# Reshaping a minibinder for a pentatricopeptide repeat protein

The target is a pentatricopeptide repeat-containing protein from Pentapetalae.

Target sequence: MDFLMLITAYGKQGDFIKAKRVLSYMNRNGYVPSVGSHTALMEAYGRGGQYNKGKAVFRRMQTSGPEPSALTYQVILKISVEGNKFKEADAVFEDLIKDEKSPLKPDQNMFHMMIYMHRKAGNYEKARKFFLLNG

Starting binder sequence: SQARLDALIIEVFKLEGQIDNEKDPDKKEALLKRAQEVYAEYLKAGGKPDPEVAEFLEEEQAKADAR

Here is the predicted structure of the unmutated complex.
Amino acid sequence: MDFLMLITAYGKQGDFIKAKRVLSYMNRNGYVPSVGSHTALMEAYGRGGQYNKGKAVFRRMQTSGPEPSALTYQVILKISVEGNKFKEADAVFEDLIKDEKSPLKPDQNMFHMMIYMHRKAGNYEKARKFFLLNG
Amino acid sequence: SQARLDALIIEVFKLEGQIDNEKDPDKKEALLKRAQEVYAEYLKAGGKPDPEVAEFLEEEQAKADAR
Repeated sequence: MDFLMLITAYGKQGDFIKAKRVLSYMNRNGYVPSVGSHTALMEAYGRGGQYNKGKAVFRRMQTSGPEPSALTYQVILKISVEGNKFKEADAVFEDLIKDEKSPLKPDQNMFHMMIYMHRKAGNYEKARKFFLLNG
Repeated sequence: SQARLDALIIEVFKLEGQIDNEKDPDKKEALLKRAQEVYAEYLKAGGKPDPEVAEFLEEEQAKADAR
């Protein structure tokens, strides 16, 4: 519990160095980091300017576990948008819409991020499409 | 016990964060002294040395000494 709280706080600050140190201690002492811990490390990397490392954590979760949660998807979308990774952001959002088997669906914050991102990029028709999908 | 070791190292991690965010040099030095004390207790209790904690504390002590 307290380890997750530390990693989460560092994640929101973008301090991937300290987030990794907490995870390293957990691993050395036989603790299995949760979905939340991995998600917080992703956020730390993305907010710390290390998008490719954050993406690598997400891919590892998809292949080796723990399975990404709704929060995990929110975080990978957020860091993609903040990092101006527009193609990757679109791909994440499309995965959520098209996966009929998954109970995970985009929330209003995700739609807002997509609308904002496409308006900034000058893609006004695409922004309008996301606005209409939210509505 | 492992629970005690965890509690001690968690306190060290919290103090490291406080040190990084503290702007008052006197308060920062007091936090550093506290972090060194907690880490020493962690080692005395049988905790495995953590090279990254040791490096952080040494660097902060060097900064305090240079002041």

All structures and binding effects here are computed predictions, not experimental measurements.

## 1. Asp6Asn

Does Asp6Asn enhance, reduce or preserve predicted affinity? It roughly preserves it, so the starting design remains the reference.

In the binder's first helix, Asp6 lies against the target's Phe3 and Tyr31 and hydrogen-bonds to its Tyr25 and Tyr31. Neutral Asn keeps the Phe3 contact and the Tyr31 bond. The binder's Tyr42 now bonds to Tyr25 instead, which may offset the loss.

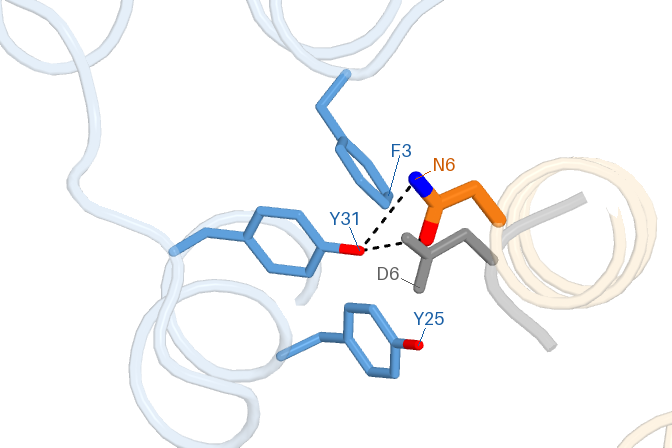
Asp6Asn beside the target's Phe3, Tyr25 and Tyr31, with the old side chain gray, the new one orange and target residues blue. Only one of the repeated predictions is pictured each time, with dashes for its possible hydrogen bonds; the description keeps to bonds found in a majority of the models.

## 2. Gly17Ala

Should we expect Gly17Ala to change binding? Yes, modestly for the better, and this candidate becomes the reference.

Gly17, further along the first helix, only grazes the target's Tyr10 and Lys18. Alanine adds a methyl group that rests on Lys18, and the binder's Asp20 no longer sits close to the like-charged target Asp15. Either change could help, as could alanine's preference for helices.

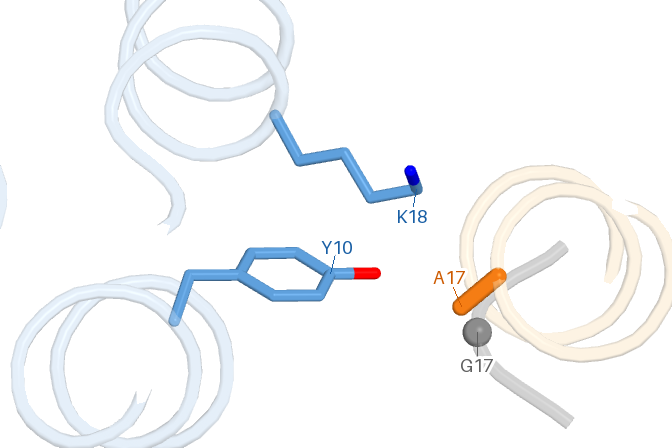
Gly17Ala with the target's Tyr10 and Lys18.

## 3. Asp6Tyr, Ile10Tyr and Glu52Leu

With Asp6Tyr, Ile10Tyr and Glu52Leu, is the binder predicted to be less sticky? Yes, far less.

In the reference, Asp6 bonds to the target's tyrosines, Ile10 rests on its Asp2 and Phe3, and Glu52, in the third helix, meets its Arg21. The candidate has no reliable bound position. The new rings may crowd the interface, but no single replacement can be blamed.

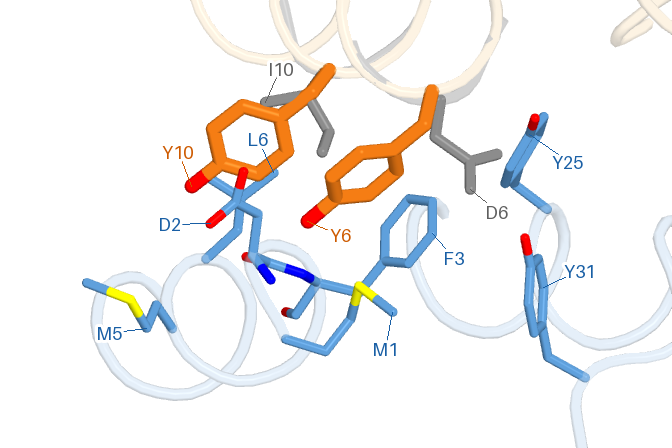
Asp6Tyr and Ile10Tyr laid onto the reference pose, near target residues including Asp2, Phe3, Tyr25 and Tyr31.

## 4. Phe13Leu

How should Phe13Leu be classed for predicted affinity? As affinity-reducing.

From the first helix, Phe13 spreads across the target's Leu6, Val22 and Tyr25. Leucine keeps the Leu6 contact and a backbone hydrogen bond with the target's Tyr10, but loses Val22 and Tyr25. It is hydrophobic too, yet seems too small to cover this patch.

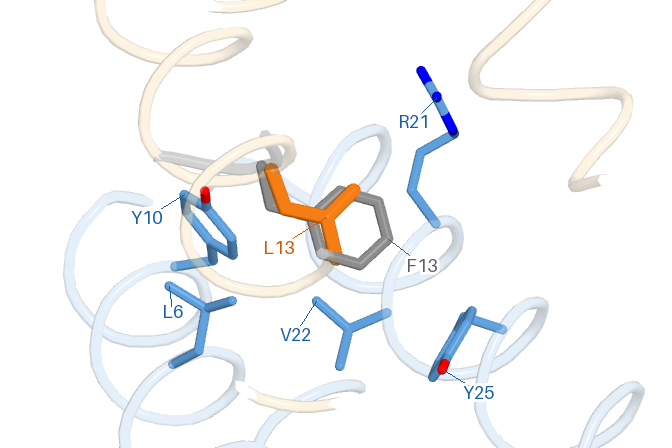
Phe13Leu among the target's Leu6, Tyr10, Arg21, Val22 and Tyr25.

## 5. Gln2Thr, Leu5Ser and Asp50Gln

Are Gln2Thr, Leu5Ser and Asp50Gln expected to leave binding intact? No, they change it for the worse.

The binder's Gln2 and Leu5 only brush the target, and their replacements add no firm contact. Its loop residue Asp50 forms a salt bridge with the target's Arg28, whereas glutamine hydrogen-bonds to Arg28 and leans on Tyr25. Losing the charge pair is a plausible cost, though Thr and Ser may also loosen the first helix.

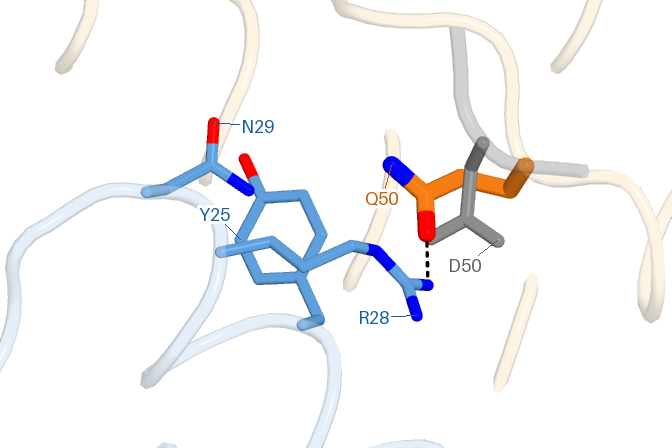
Asp50Gln with the target's Tyr25, Arg28 and Asn29.

## 6. Ile9Leu, Ile10Tyr and Tyr42Ile

Do Ile9Leu, Ile10Tyr and Tyr42Ile weaken the modelled grip? Yes, greatly, and no convincing complex emerges.

The binder's Ile9 and Ile10 both contact the target's Phe3, while Ile9 and the second helix's Tyr42 contact its Tyr25. Reshaping them together probably spoils a close nonpolar fit, though their separate effects are unresolved here.

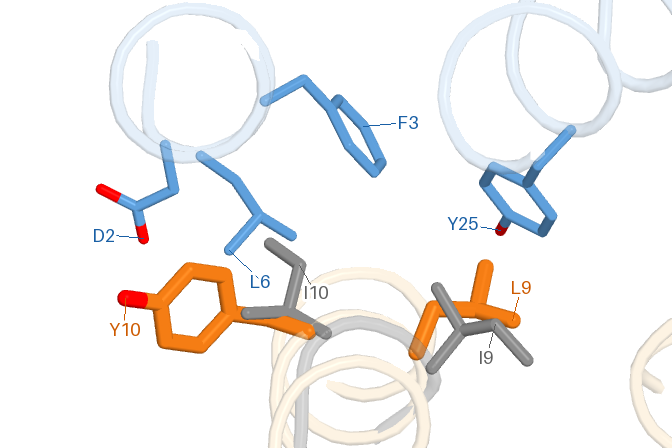
Ile10Tyr and Ile9Leu laid onto the reference pose, with the target's Asp2, Phe3, Leu6 and Tyr25.

## 7. Glu16Arg

Is Glu16Arg predicted to raise affinity, lower it or leave it alone? It lowers it sharply.

Glu16, in the first helix, forms a salt bridge with the target's Arg21. The replacement puts a long, positive side chain near both Arg21 and the target's Lys18. Repulsion or crowding could explain why the candidate finds no dependable binding position.

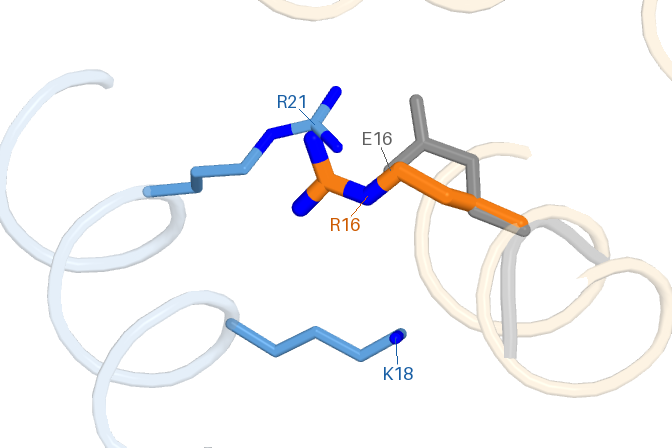
Glu16Arg laid onto the reference pose, beside the target's Lys18 and Arg21.

## 8. Ile9Leu

Should we expect Ile9Leu alone to alter binding? Yes, much for the worse, leaving the binder's placement uncertain.

Ile9 sits against the rings of the target's Phe3 and Tyr25. Leucine is the same size but branches one carbon further out, so shape appears to matter here. This replacement would be enough to account for candidate 6, although it does not clear the other two.

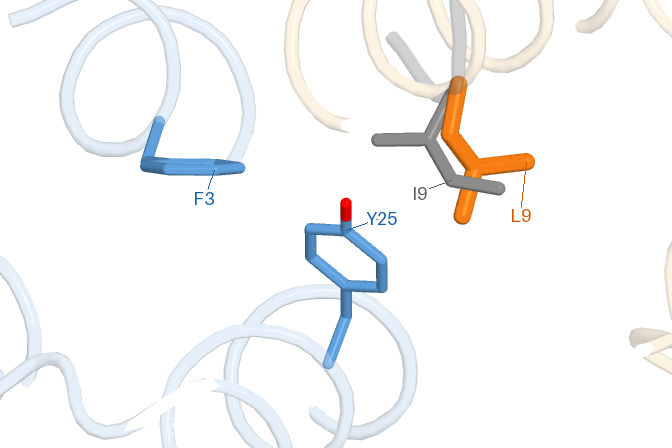
Ile9Leu with the target's Phe3 and Tyr25.

## 9. Asp6Lys, Ile9Glu and Phe13Asp

With Asp6Lys, Ile9Glu and Phe13Asp, does predicted stickiness fall? Yes, steeply, and the binder no longer docks reliably.

The binder's Ile9 and Phe13 cover the target's Phe3, Leu6, Val22 and Tyr25. Acidic groups are costly to bury against such a surface, which offers a likely explanation. The charge reversal at binder position 6 cannot be judged separately.

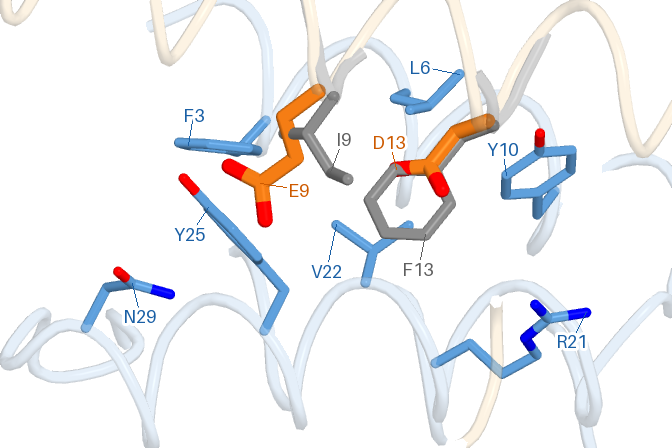
Phe13Asp and Ile9Glu laid onto the reference pose, near target residues including Phe3, Leu6, Val22 and Tyr25.

## 10. Asp6Phe

Which way does Asp6Phe move predicted affinity, if at all? Strongly downward, with no trustworthy bound arrangement.

An aromatic ring might seem suited to the target's Phe3, Tyr25 and Tyr31. However, it replaces a small hydrogen-bonding group with a rigid, wholly nonpolar one that may not fit among them. Tyrosine at this position in candidate 3 could have a similar problem of shape.

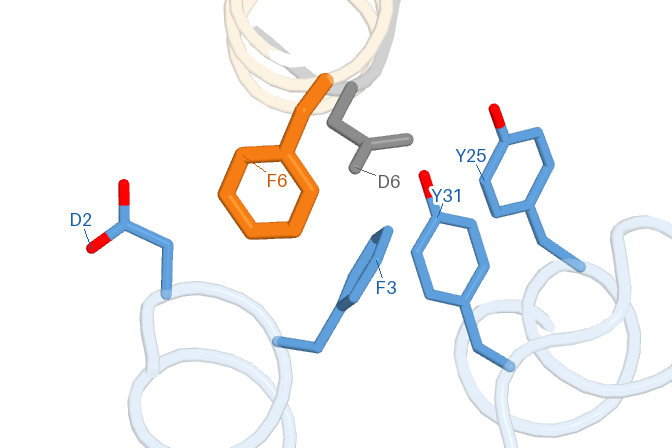
Asp6Phe with the target's Asp2, Phe3, Tyr25 and Tyr31.

## 11. Glu16Ala

Is binding expected to stay the same with Glu16Ala? No, it improves, and this candidate becomes the reference, with Ala17 retained.

Alanine gives up the salt bridge to the target's Arg21 and hardly reaches the target. Elsewhere, the binder's Asp20 settles against target Lys18 and its Pro51 against target Arg28, while its Glu52 trades a backbone hydrogen bond with target Arg21 for a bond to Ser24. A small residue may let the surfaces settle together. Since the bridge is dispensable, Glu16Arg probably suffers from what arginine adds.

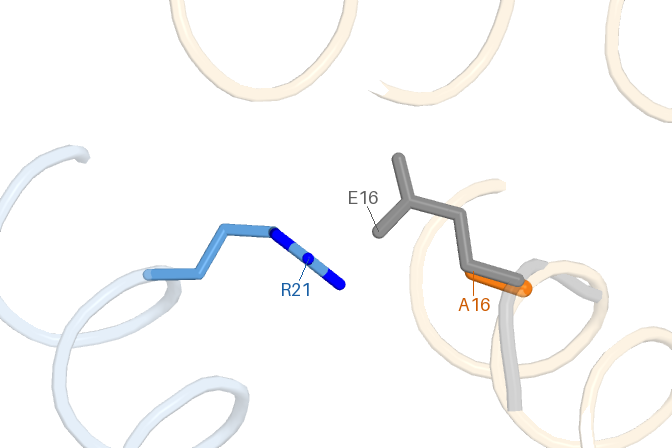
Glu16Ala beside the target's Arg21.

## 12. Lys14Trp

Does Lys14Trp make the binder less sticky in the model? Yes, much less.

Lys14, in the first helix, lies against the target's Leu6. Tryptophan contacts the target's Met1 instead, as the binder's Ile10 now does, and the bond from binder Glu52 to target Ser24 disappears. The bulky ring may shift the binder, though these contacts do not fully explain so large a drop.

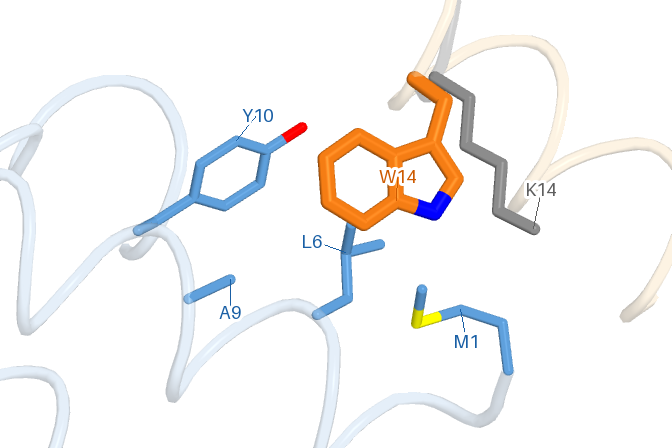
Lys14Trp with the target's Met1, Leu6, Ala9 and Tyr10.

## 13. Lys14Glu

Is Lys14Glu favorable, unfavorable or neutral for predicted affinity? It is unfavorable, though less so than tryptophan.

Glutamate only skims the target's Met1, Leu6 and Tyr10. Both replacements lose the packing against Leu6, suggesting that the slender hydrocarbon stem of the binder's lysine is useful here.

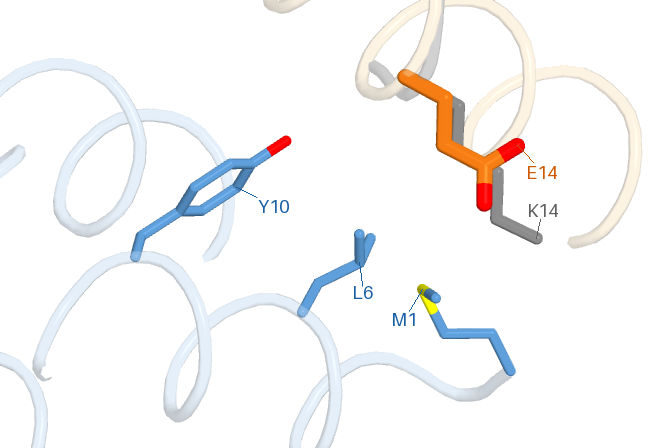
Lys14Glu with the target's Met1, Leu6 and Tyr10.

## 14. Asp6Ala, Lys48Glu and Pro51Tyr

Should we expect binding to hold with Asp6Ala, Lys48Glu and Pro51Tyr? No, it is much worse, and the complex becomes uncertain.

Alanine cannot make Asp6's hydrogen bonds to the target's Tyr25 and Tyr31. The binder's loop residue Lys48 has only glancing contact with target Arg28 and Asn29, while Pro51 rests on Arg28 at the start of the third helix. Lost contacts or a reshaped loop could be responsible.

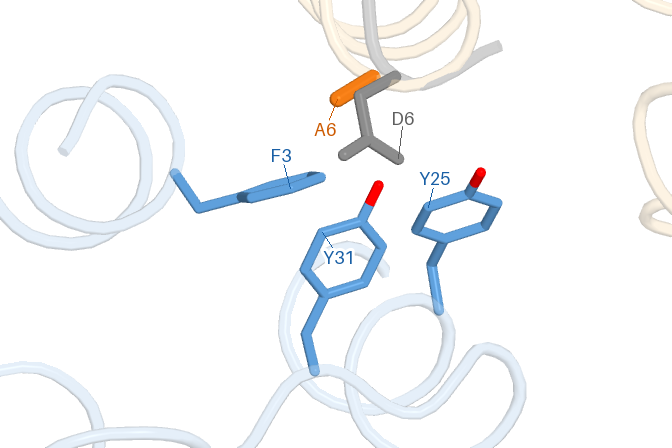
Asp6Ala with the target's Phe3, Tyr25 and Tyr31.

## 15. Asp50Gln, Pro51Phe and Glu52His

With Asp50Gln, Pro51Phe and Glu52His, is the predicted hold looser? Yes, far looser, with no well-defined binding position.

This binder segment meets the target's Arg28 through Asp50 and Pro51, and its Arg21 and Ser24 through Glu52. Removing two negative charges beside these arginines probably hurts, but exchanging rigid proline for a large ring may matter as well.

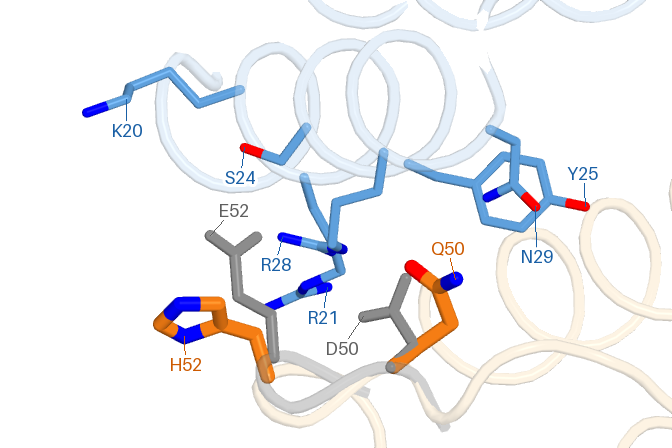
Glu52His and Asp50Gln laid onto the reference pose, near target residues including Arg21, Ser24 and Arg28.

## 16. Phe13Asn

Where does Phe13Asn fall for predicted affinity? It is strongly affinity-reducing, and the binder cannot be placed with confidence.

In this reference, Phe13 contacts the target's Leu6, Arg21, Val22 and Tyr25. Asparagine is both smaller and polar. Together with the milder loss for leucine, this suggests that the position needs both breadth and hydrophobicity.

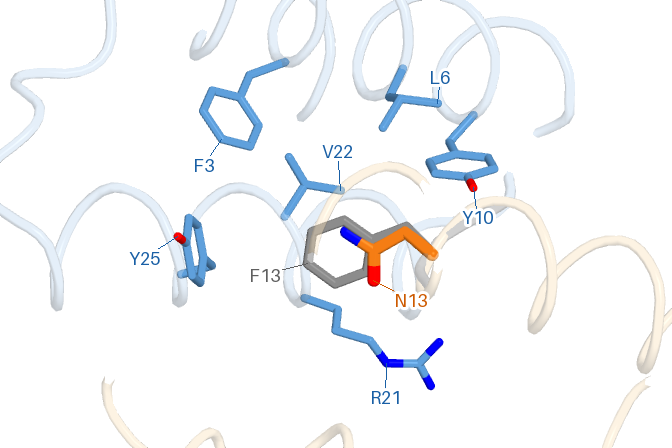
Phe13Asn laid onto the reference pose, near target residues including Leu6, Arg21, Val22 and Tyr25.

## 17. Asp6Arg, Ala17Gly and Phe56Ala

Are Asp6Arg, Ala17Gly and Phe56Ala expected to change binding? Yes, for the better, and this candidate becomes the reference.

Arginine loses Asp6's hydrogen bonds but still lies against the target's Phe3 and Tyr31, perhaps because it can bend where a ring cannot. Gly17 gives up the packing on target Lys18, and third-helix position 56 only grazes target Arg21 either way. The binder's Tyr42 gains a bond to target Tyr25 and its Ile10 reaches target Met1.

Against this, binder Asp20 again nears target Asp15, and binder Pro51 and Glu52 lose their links to target Arg28 and Ser24, respectively. The contacts do not clearly explain the gain, and no one replacement can take the credit.

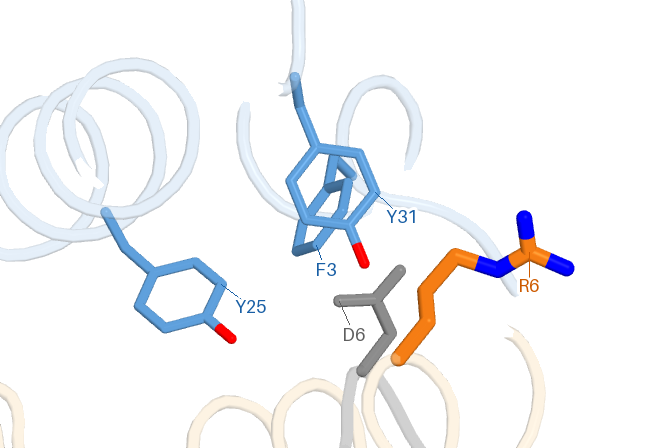
Asp6Arg with the target's Phe3, Tyr25 and Tyr31.

## What the predictions favor

Candidate 17 is the best overall, with a confidently modelled interface and far better predicted binding than the start. It carries Asp6Arg, Glu16Ala and Phe56Ala, with position 17 back to glycine.

Final binder sequence: SQARLRALIIEVFKLAGQIDNEKDPDKKEALLKRAQEVYAEYLKAGGKPDPEVAEALEEEQAKADAR

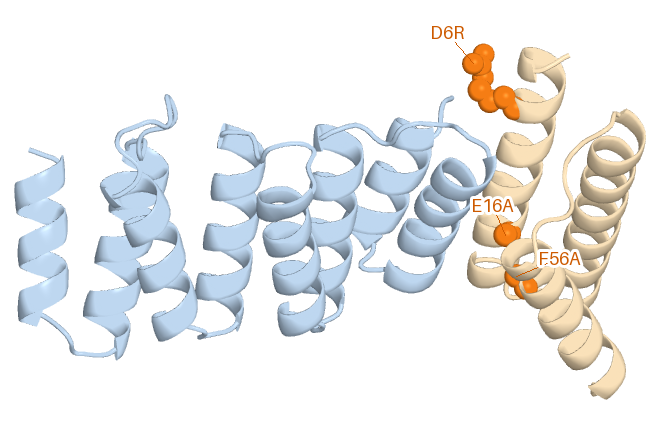
The final complex, with the target pale blue, the binder pale orange and side chains that differ from the start as orange spheres.

The predictions favor a closely fitted hydrophobic face on the binder's first helix. Phe13 supplies a broad ring across the target's Leu6, Val22 and Tyr25, and Ile9 fits against its Phe3 and Tyr25. Ile10, never replaced alone, covers the target's first few residues, and the binder's Tyr42 adds packing and a hydrogen bond at Tyr25.

Around this core, the binder does best with lysine at 14 and small alanine at 16. Position 6 accepts Asp, Asn or, in the final combination, Arg, while 17 accepts Gly or Ala. Acidic residues appear to suit the basic rim, with binder Asp20 pairing with target Lys18, and binder Asp50 and Glu52 with target Arg28, although none is tested alone.

The predictions argue against smaller or polar side chains at binder position 13, even a switch to leucine at 9, an aromatic ring at 6, tryptophan or glutamate at 14, and arginine at 16.